# Side-chain replacements in a minibinder against flavodoxin

The target was flavodoxin: MAKILIVYASQTGRTERMAGAVADGARAVEGAEVVLKRASDAGLGDLLAADGVAFGTPENFGYMSGLLKDFFDRTYAGAEGKVFRKPYVLFVSAGNDGTGAVKAVERIAVGYKFKKVQEPVISRGNPTEEVLERCRELGGVLAAGCGMGIY

The starting minibinder was: QEDDDDDDEDIEEMVREVEKLPDYGFNEATAYALIALIKVTKFTKKEFKKLRKKLRKQKRKMKRKRR

A model of the two together, with the target as the first chain:
Amino acid sequence: MAKILIVYASQTGRTERMAGAVADGARAVEGAEVVLKRASDAGLGDLLAADGVAFGTPENFGYMSGLLKDFFDRTYAGAEGKVFRKPYVLFVSAGNDGTGAVKAVERIAVGYKFKKVQEPVISRGNPTEEVLERCRELGGVLAAGCGMGIY
Amino acid sequence: QEDDDDDDEDIEEMVREVEKLPDYGFNEATAYALIALIKVTKFTKKEFKKLRKKLRKQKRKMKRKRR
Repeated sequence: MAKILIVYASQTGRTERMAGAVADGARAVEGAEVVLKRASDAGLGDLLAADGVAFGTPENFGYMSGLLKDFFDRTYAGAEGKVFRKPYVLFVSAGNDGTGAVKAVERIAVGYKFKKVQEPVISRGNPTEEVLERCRELGGVLAAGCGMGIY
Repeated sequence: QEDDDDDDEDIEEMVREVEKLPDYGFNEATAYALIALIKVTKFTKKEFKKLRKKLRKQKRKMKRKRR
């Protein structure tokens, strides 16, 4: 069975809606256990226990939310050597771009030696139903991939 | 090109195999997630064979549970 951690930062609720959709998609996969937490409530123990991780953030000034960055700052030293090739996916809420936040998270993920297993989902503006469906797929694919031992 | 064509047909066959799993009681949402995973993932031939073996093992388990 697969334990999926979803860690997100959200200020306006847009990223939270995307995180909910990711969680819904993962939960629909039989045998998936989902841990959904705001970045401020998540820690190293959550990260180490997960078989796969989804990170979510708004793009603030071309970068990730400081709250998600704080999660990385708190967990990096303890995760070193313990998360090799752990699969991750990424979702971003932006006004009109999102690629800066994507690049920022992906750069950190290389440092952790996480494995990128899907292209990120970027919502521009209020999340549409199409974007939320992509988020459900993102979560479901992560859970299924971990559950089958593919990831 | 010929090798690429063979890989595409193998992927399509594996998708068809997963599409039939709900007939044996496999969770439908999980089957759809696996189909999506198969379509978006660039498998090596070794990874593809490993996945196919896992799916066939799952199908055998589902057939036994129906009894």

All structures and binding effects described here came from computation, not measurement.

## Helix 2 and its neighbors

The first candidate, T30L, changed a helix 2 threonine that lay against target V29 and hydrogen-bonded to the backbone of target E30. Predicted binding was far weaker than in the starting design, which remained the working design. The variant could not be placed reliably on the target. Leucine is bulkier and has no hydroxyl, so it probably could not fill the threonine's role beside the backbone.

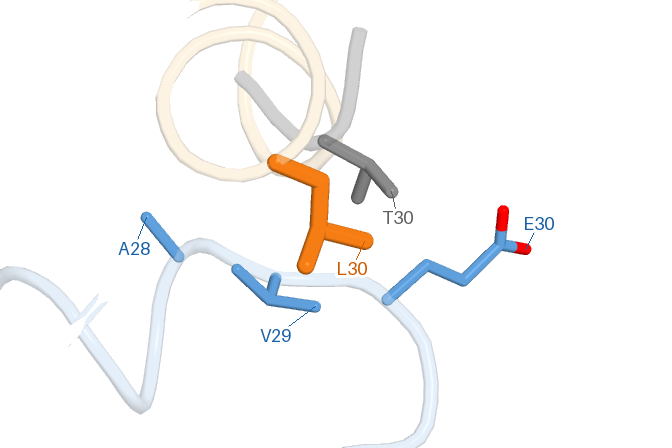
T30L is overlaid on the earlier design's pose, with the old side chain in gray, the new one in orange, and target A28, V29 and E30 in blue. Throughout, dashed lines are the polar contacts of just the one model drawn; a bond that most other predictions lack is treated as absent in the text.

V40T replaced a helix 2 valine that had no consistent target contact. The variant behaved in the model as a greatly improved binder and became the working design. T40 hydrogen-bonded to target Q118, while binder Y32 and T41 gained hydrogen bonds to target E137 and Y151, respectively. Threonine is close to valine in shape, so it likely supplied a polar partner without crowding the site.

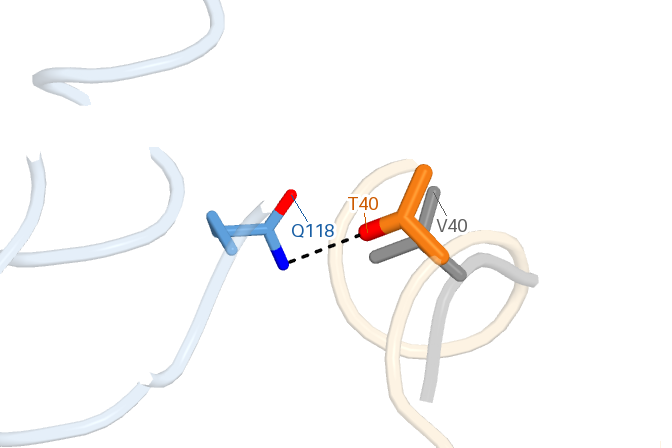
V40T is shown beside target Q118.

Y32K exchanged the helix 2 tyrosine that now hydrogen-bonded to target E137. It was expected to leave binding about as it was and was not kept. K32 found no lasting partner, suggesting that the tyrosine's hydrogen bond contributed little.

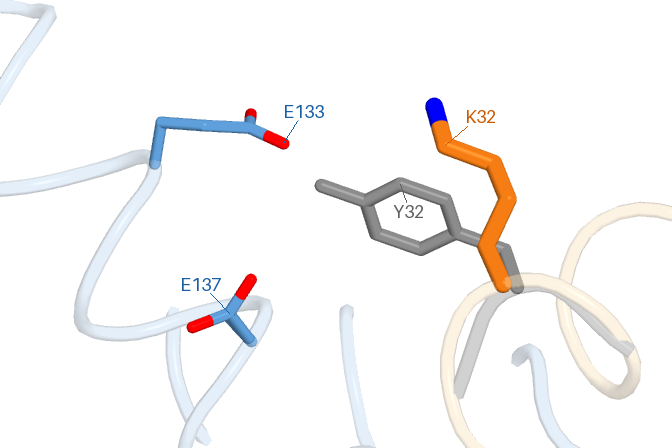
Y32K is shown with target E133 and E137.

## Helices 2 and 3 along the target's C-terminal region

Y32F+L51F altered the same tyrosine and a helix 3 leucine resting on target M148 and I150. Modelled binding was weaker than in the working design, which was retained. F32 lost the bond to target E137. F51 kept the leucine's partners, but binder L37 and L55 lost contact with target A144 and M148, respectively. The larger ring at position 51 may have displaced its neighbors, although neither replacement was tested alone.

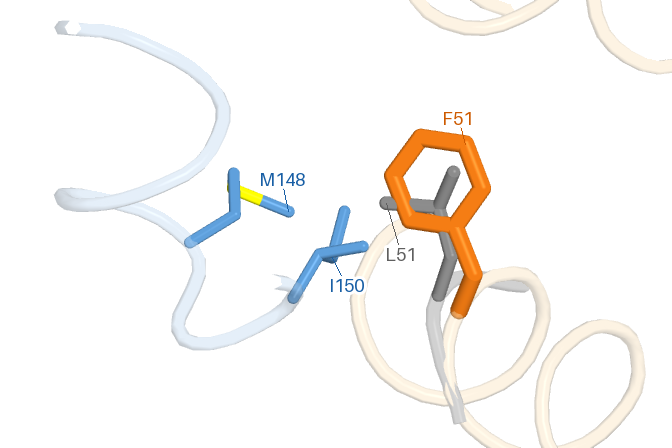
L51F is shown against target M148 and I150.

L37K+T41Y changed a helix 2 leucine seated on target V141, A144 and Y151, and a loop threonine hydrogen-bonded to target Q118 and Y151. The variant was predicted to be a severely compromised binder and was dropped. No dependable binding arrangement emerged. A charge on a nonpolar patch, a large ring in place of a small polar group, or both could have been responsible.

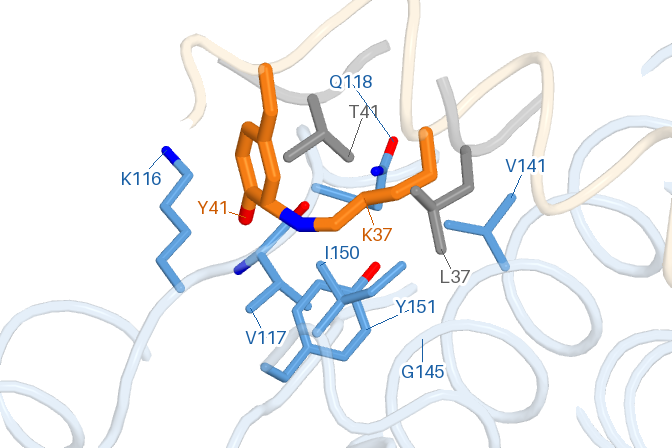
L37K+T41Y is shown near target residues including Q118, V141, I150 and Y151.

K50R+K54R+L55A fell in helix 3. Binder K50 had bonded to the backbone of target G149 and touched target I150, while K54 and L55 lay against target M148, with K54 also bonding to its backbone. The combination was expected to weaken binding greatly and was discarded. Both arginines kept the backbone bonds, but R50 no longer touched I150, A55 fell short of M148, and binder Y32 lost its bond to target E137. Reduced nonpolar packing was a plausible cause, though it was not isolated.

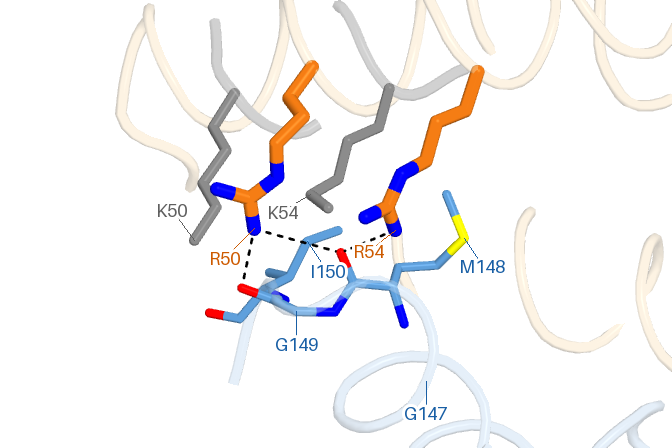
K50R+K54R is shown along target G147, M148, G149 and I150.

## Helix 2 and its flanking loops

T30V+A36L+T41V replaced the threonines bonded to the target's E30 backbone and to its Q118 and Y151, plus a helix 2 alanine touching target E137. Computed binding was far weaker than in the working design, which stayed in place. The model gave no trustworthy placement. Valine preserves threonine's shape but not its hydroxyl, so lost hydrogen bonds may have mattered, as may a bulky leucine beside a glutamate.

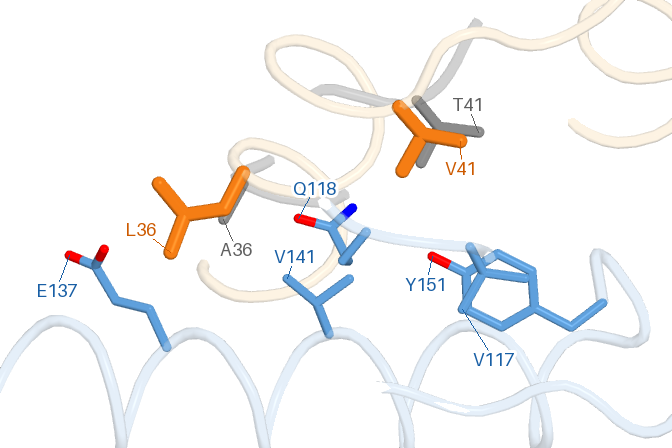
A36L+T41V is shown with target V117, Q118, E137, V141 and Y151.

F26L+A33Y+Q58K changed a helix 2 alanine lying on target G140, along with loop residue F26 and helix 3 residue Q58, neither of which had a stable target contact. The variant was modelled as an improved binder and became the working design. Y33 spread across target G25, V29, R136, E137 and G140, whereas L26 and K58 only grazed target E30 and M148, respectively. Binder N27 gained a hydrogen bond to the backbone of target A28, and binder Y32 and K54 lost their bonds to the target. The target's glycines probably left room for a ring, but the gain could not be assigned to Y33 alone.

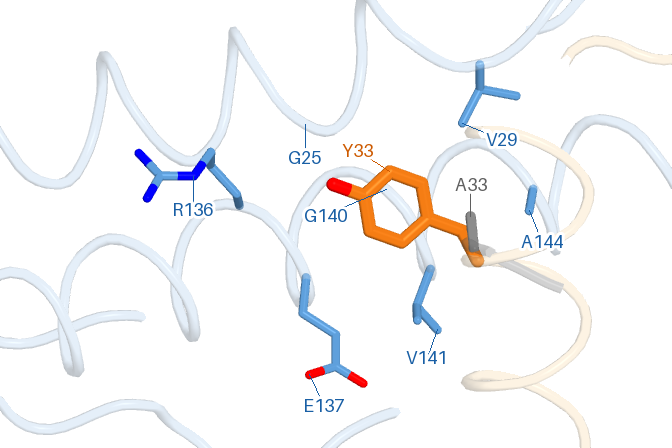
A33Y is shown among target residues including G25, V29, R136, E137 and G140.

L37I altered the leucine that, in this design, contacted target V141 and Y151. It was expected to weaken binding and was not adopted. I37 additionally touched target A144 and I150, but binder Y33 traded target G25 and R136 for V141, and binder A36 left target E137. The isomer's different shape may have shifted helix 2, so that broader local contact came at a cost nearby.

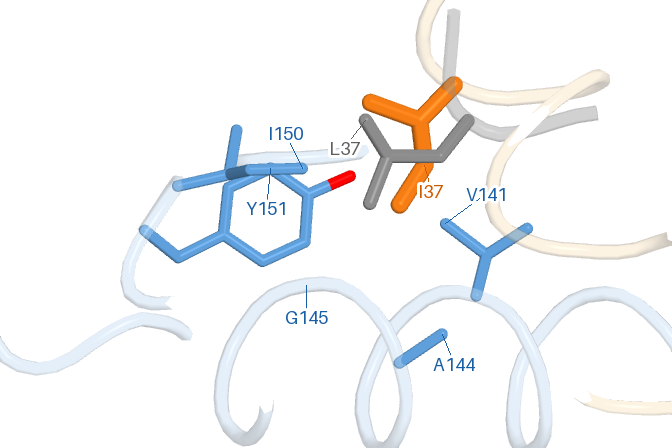
L37I is shown with target V141, A144, G145, I150 and Y151.

A36K+M62L changed the alanine against target E137 and a helix 3 methionine with no persistent target contact. Predicted binding was stronger than in the working design, and both replacements were carried forward. K36 lay along target E137 and formed a salt bridge with it, and binder Y32 regained its hydrogen bond to that glutamate. Since L62 stayed off the interface, charge pairing was the likelier explanation, though it was not tested separately.

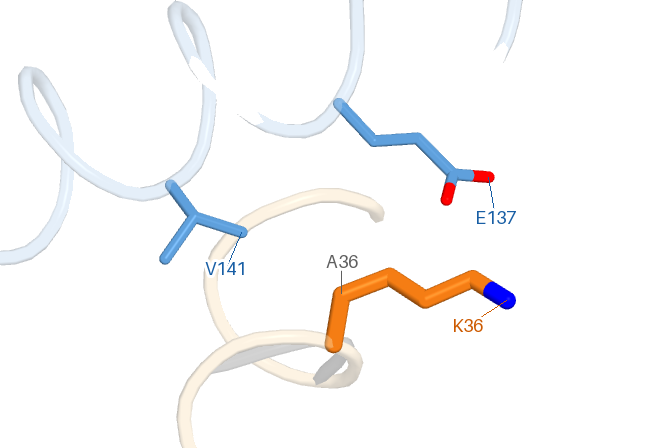
A36K is shown beside target E137 and V141.

## Helix 1 and the patch around target I150

I11V shortened a helix 1 side chain that had no regular contact with the target. The variant behaved in the model much like the working design and was not retained. V11 also made no regular contact, consistent with a conservative change outside the interface.

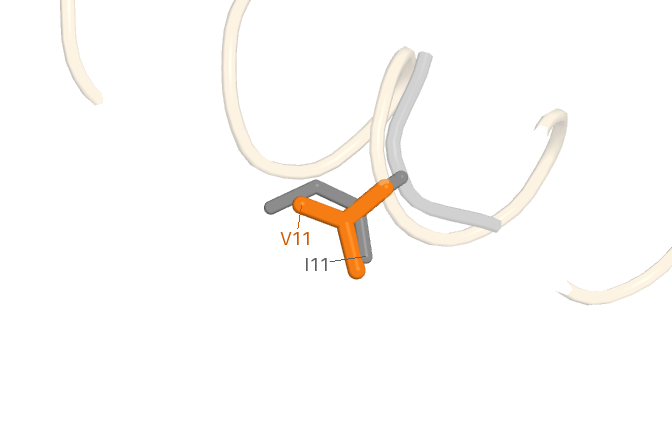
I11V is shown with no target residue close enough to draw.

L37I was tried again with K36 present, the leucine now contacting target V141, A144, I150 and Y151. It was again expected to weaken binding, and leucine stayed. I37 kept the same partners, but binder Y33 lost target G25, K36 lost its packing against target E137, and T40 lost its bond to target Q118. As before, the cost seemed to arise elsewhere along the helix.

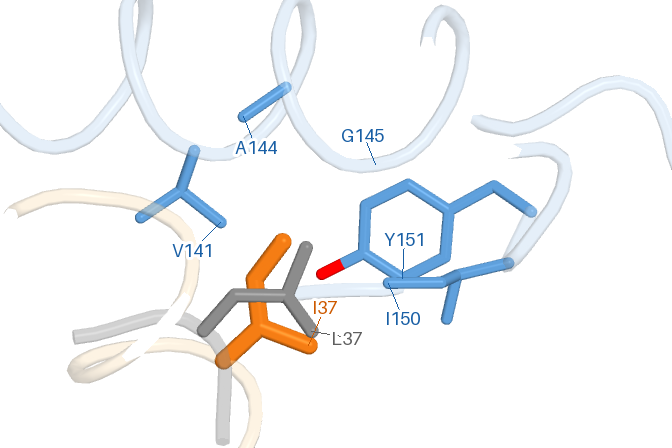
L37I is shown amid target V141, A144, G145, I150 and Y151.

T41S+K54D changed the loop threonine that touched and hydrogen-bonded to target Y151, and the lysine lying along target M148, G149 and I150. Modelled binding was weaker than in the working design, and the pair was set aside. S41 bonded to target Q118 and Y151 but lost the packing, and D54 only brushed target M148. Either shortened side chain could have cost nonpolar contact, and aspartate would also be a poor match for backbone carbonyls.

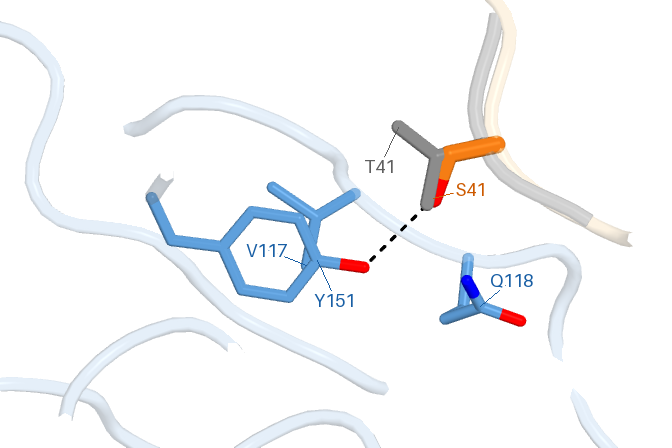
T41S is shown with target V117, Q118 and Y151.

K65R replaced a lysine near the end of helix 3 that had no steady partner on the target. The variant was predicted to be roughly equivalent to the working design and was not kept. R65 preserved the charge and made only marginal contact with target E30, apparently too little to matter.

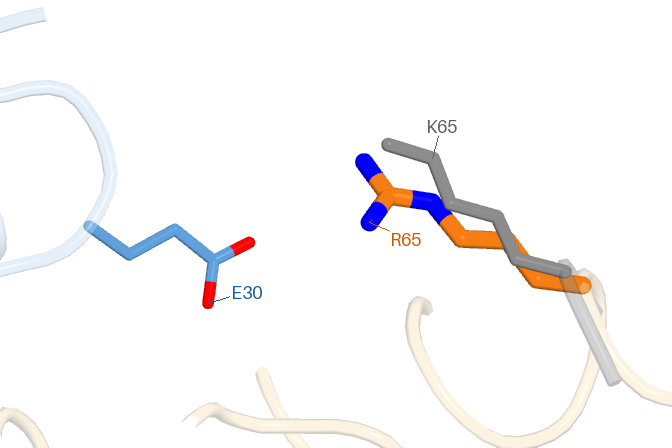
K65R is shown near target E30.

L34R+K54R changed a helix 2 leucine resting on target A144 and M148, and the lysine along target M148, G149 and I150. The pair was expected to weaken binding sharply and was rejected. R34 kept M148 but lost A144, while R54 gained a bond to the M148 backbone but lost I150. A charged group probably suited the nonpolar site at position 34 poorly. However, K54R had also appeared in an earlier strongly disfavored combination and could have shared responsibility.

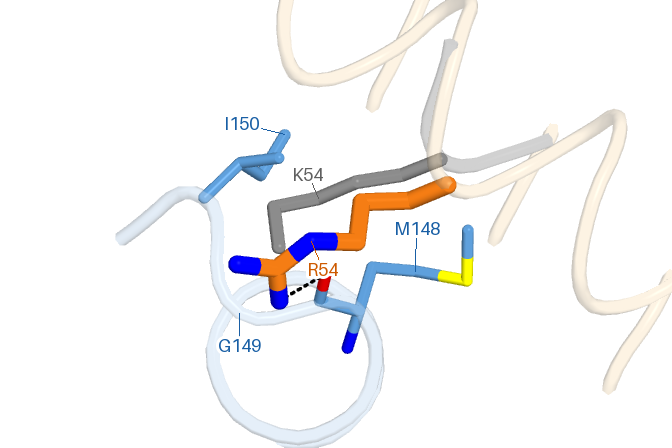
K54R is shown along target M148, G149 and I150.

K20E reversed the charge of a helix 1 residue without sustained target contact. Computed binding was about as strong as in the working design, which was left unchanged. E20 likewise stayed clear of the target, which probably explained the tolerance.

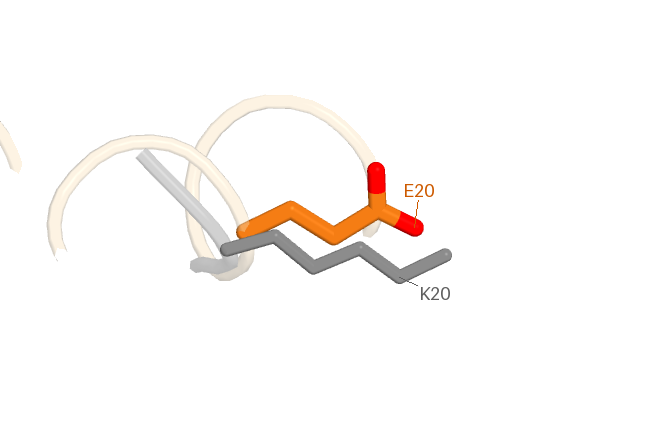
K20E is shown without target residues, none being near enough to draw.

## The helix 2 face and the charged rim

Y32K+L37I+T41Q replaced the tyrosine bonded to target E137, the leucine on target V141, A144, I150 and Y151, and the threonine bonded to that same Y151. The variant was modelled as a compromised binder and was dropped. K32 formed a salt bridge with target E133 and I37 kept the leucine's partners, but Q41 scarcely reached target I150 and Y151. Binder T40 lost its bond to target Q118, and binder E47 lost a salt bridge with target K115. The result resembled that of L37I alone, though Q41 may have contributed.

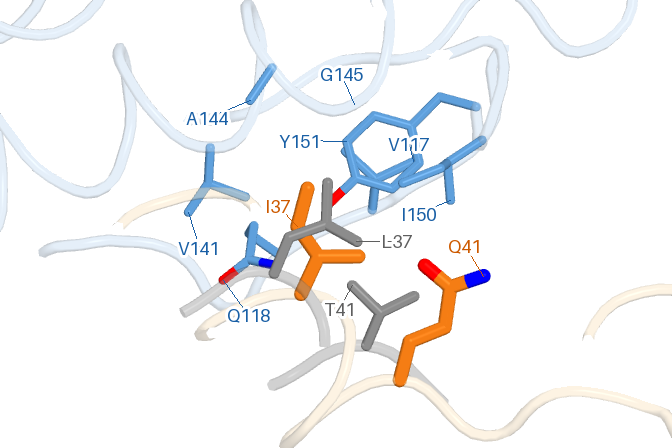
L37I+T41Q is shown with target residues including Q118, V141, I150 and Y151.

Y32K+Y33F+L37V changed Y32 and L37 again, together with the tyrosine covering target G25, R136, E137 and G140. It was expected to leave binding essentially unchanged and was not adopted. K32 had no lasting partner, F33 exchanged target G25 for V29 and V141, and V37 added target G145 to the leucine's contacts. Binder L34 lost target A144, and binder T41 lost target Y151. Gains and losses may have balanced. Because valine branches near the backbone as isoleucine does, branching alone did not explain the L37I results.

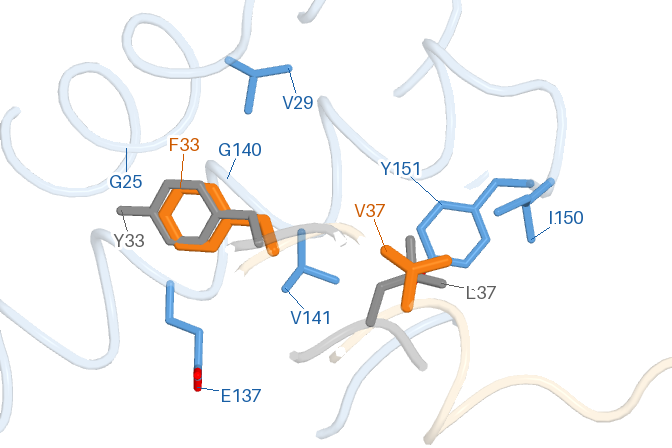
Y33F+L37V is shown with target residues including G25, V29, G140, V141 and Y151.

Y32F+E47Q removed the hydroxyl bonded to target E137 and neutralized the helix 3 glutamate paired with target K115. Predicted binding was weaker than in the working design, which was retained. F32 only skimmed target E133 and E137, Q47 hardly touched target K115, and binder T41 lost its packing against target Y151. Since Y32K had suggested that the tyrosine's bond was dispensable, the lost salt bridge was the likelier cause, although both candidates containing Y32F had fared worse.

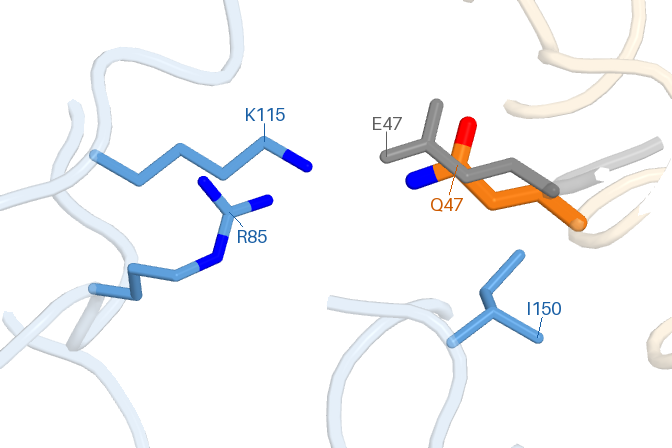
E47Q is shown with target R85, K115 and I150.

## The interface as a whole

The best design carried F26L+A33Y+A36K+V40T+Q58K+M62L. It had a confidently modelled interface and was predicted to bind far better than the starting design.

Its sequence was: QEDDDDDDEDIEEMVREVEKLPDYGLNEATAYYLIKLIKTTKFTKKEFKKLRKKLRKKKRKLKRKRR

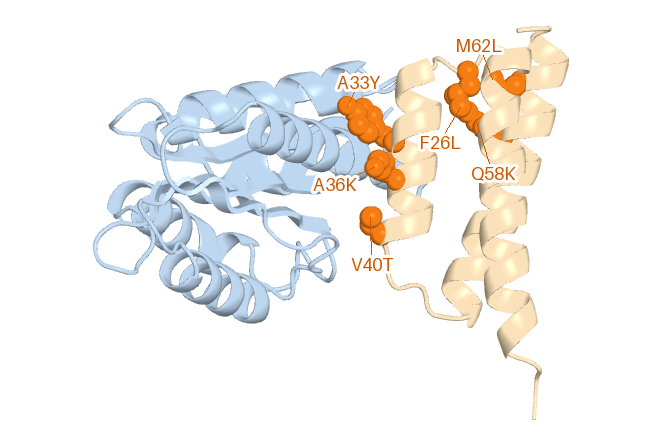
The final complex is shown with the target in pale blue, the binder in pale orange, and side chains that differ from the start as orange spheres.

The predictions favored a nonpolar center, with binder L34 and L37 covering target V141, A144, M148, I150 and Y151. Binder F43, L51, L55 and the long side chain of K54 extended this packing along the target's C-terminal loop. An aromatic ring at binder position 33, over target G140, belonged to a favored combination.

Around that center, the predictions favored threonines at binder positions 30, 40 and 41, hydrogen-bonded to the target's E30 backbone, Q118 and Y151, respectively. V40T was the only gain traced to a single replacement. Complementary charges, binder K36 opposite target E137 and binder E47 opposite target K115, also appeared useful on the evidence of combined replacements. Binder positions 11, 20, 32 and 65 tolerated the single replacements tried.

The clearest choices to avoid were leucine at binder position 30 and isoleucine at 37, each predicted to weaken binding by itself. The predictions also disfavored combinations that put a charge at 34 or 37, replaced T41 or K54, neutralized E47, enlarged L51 or shortened L55.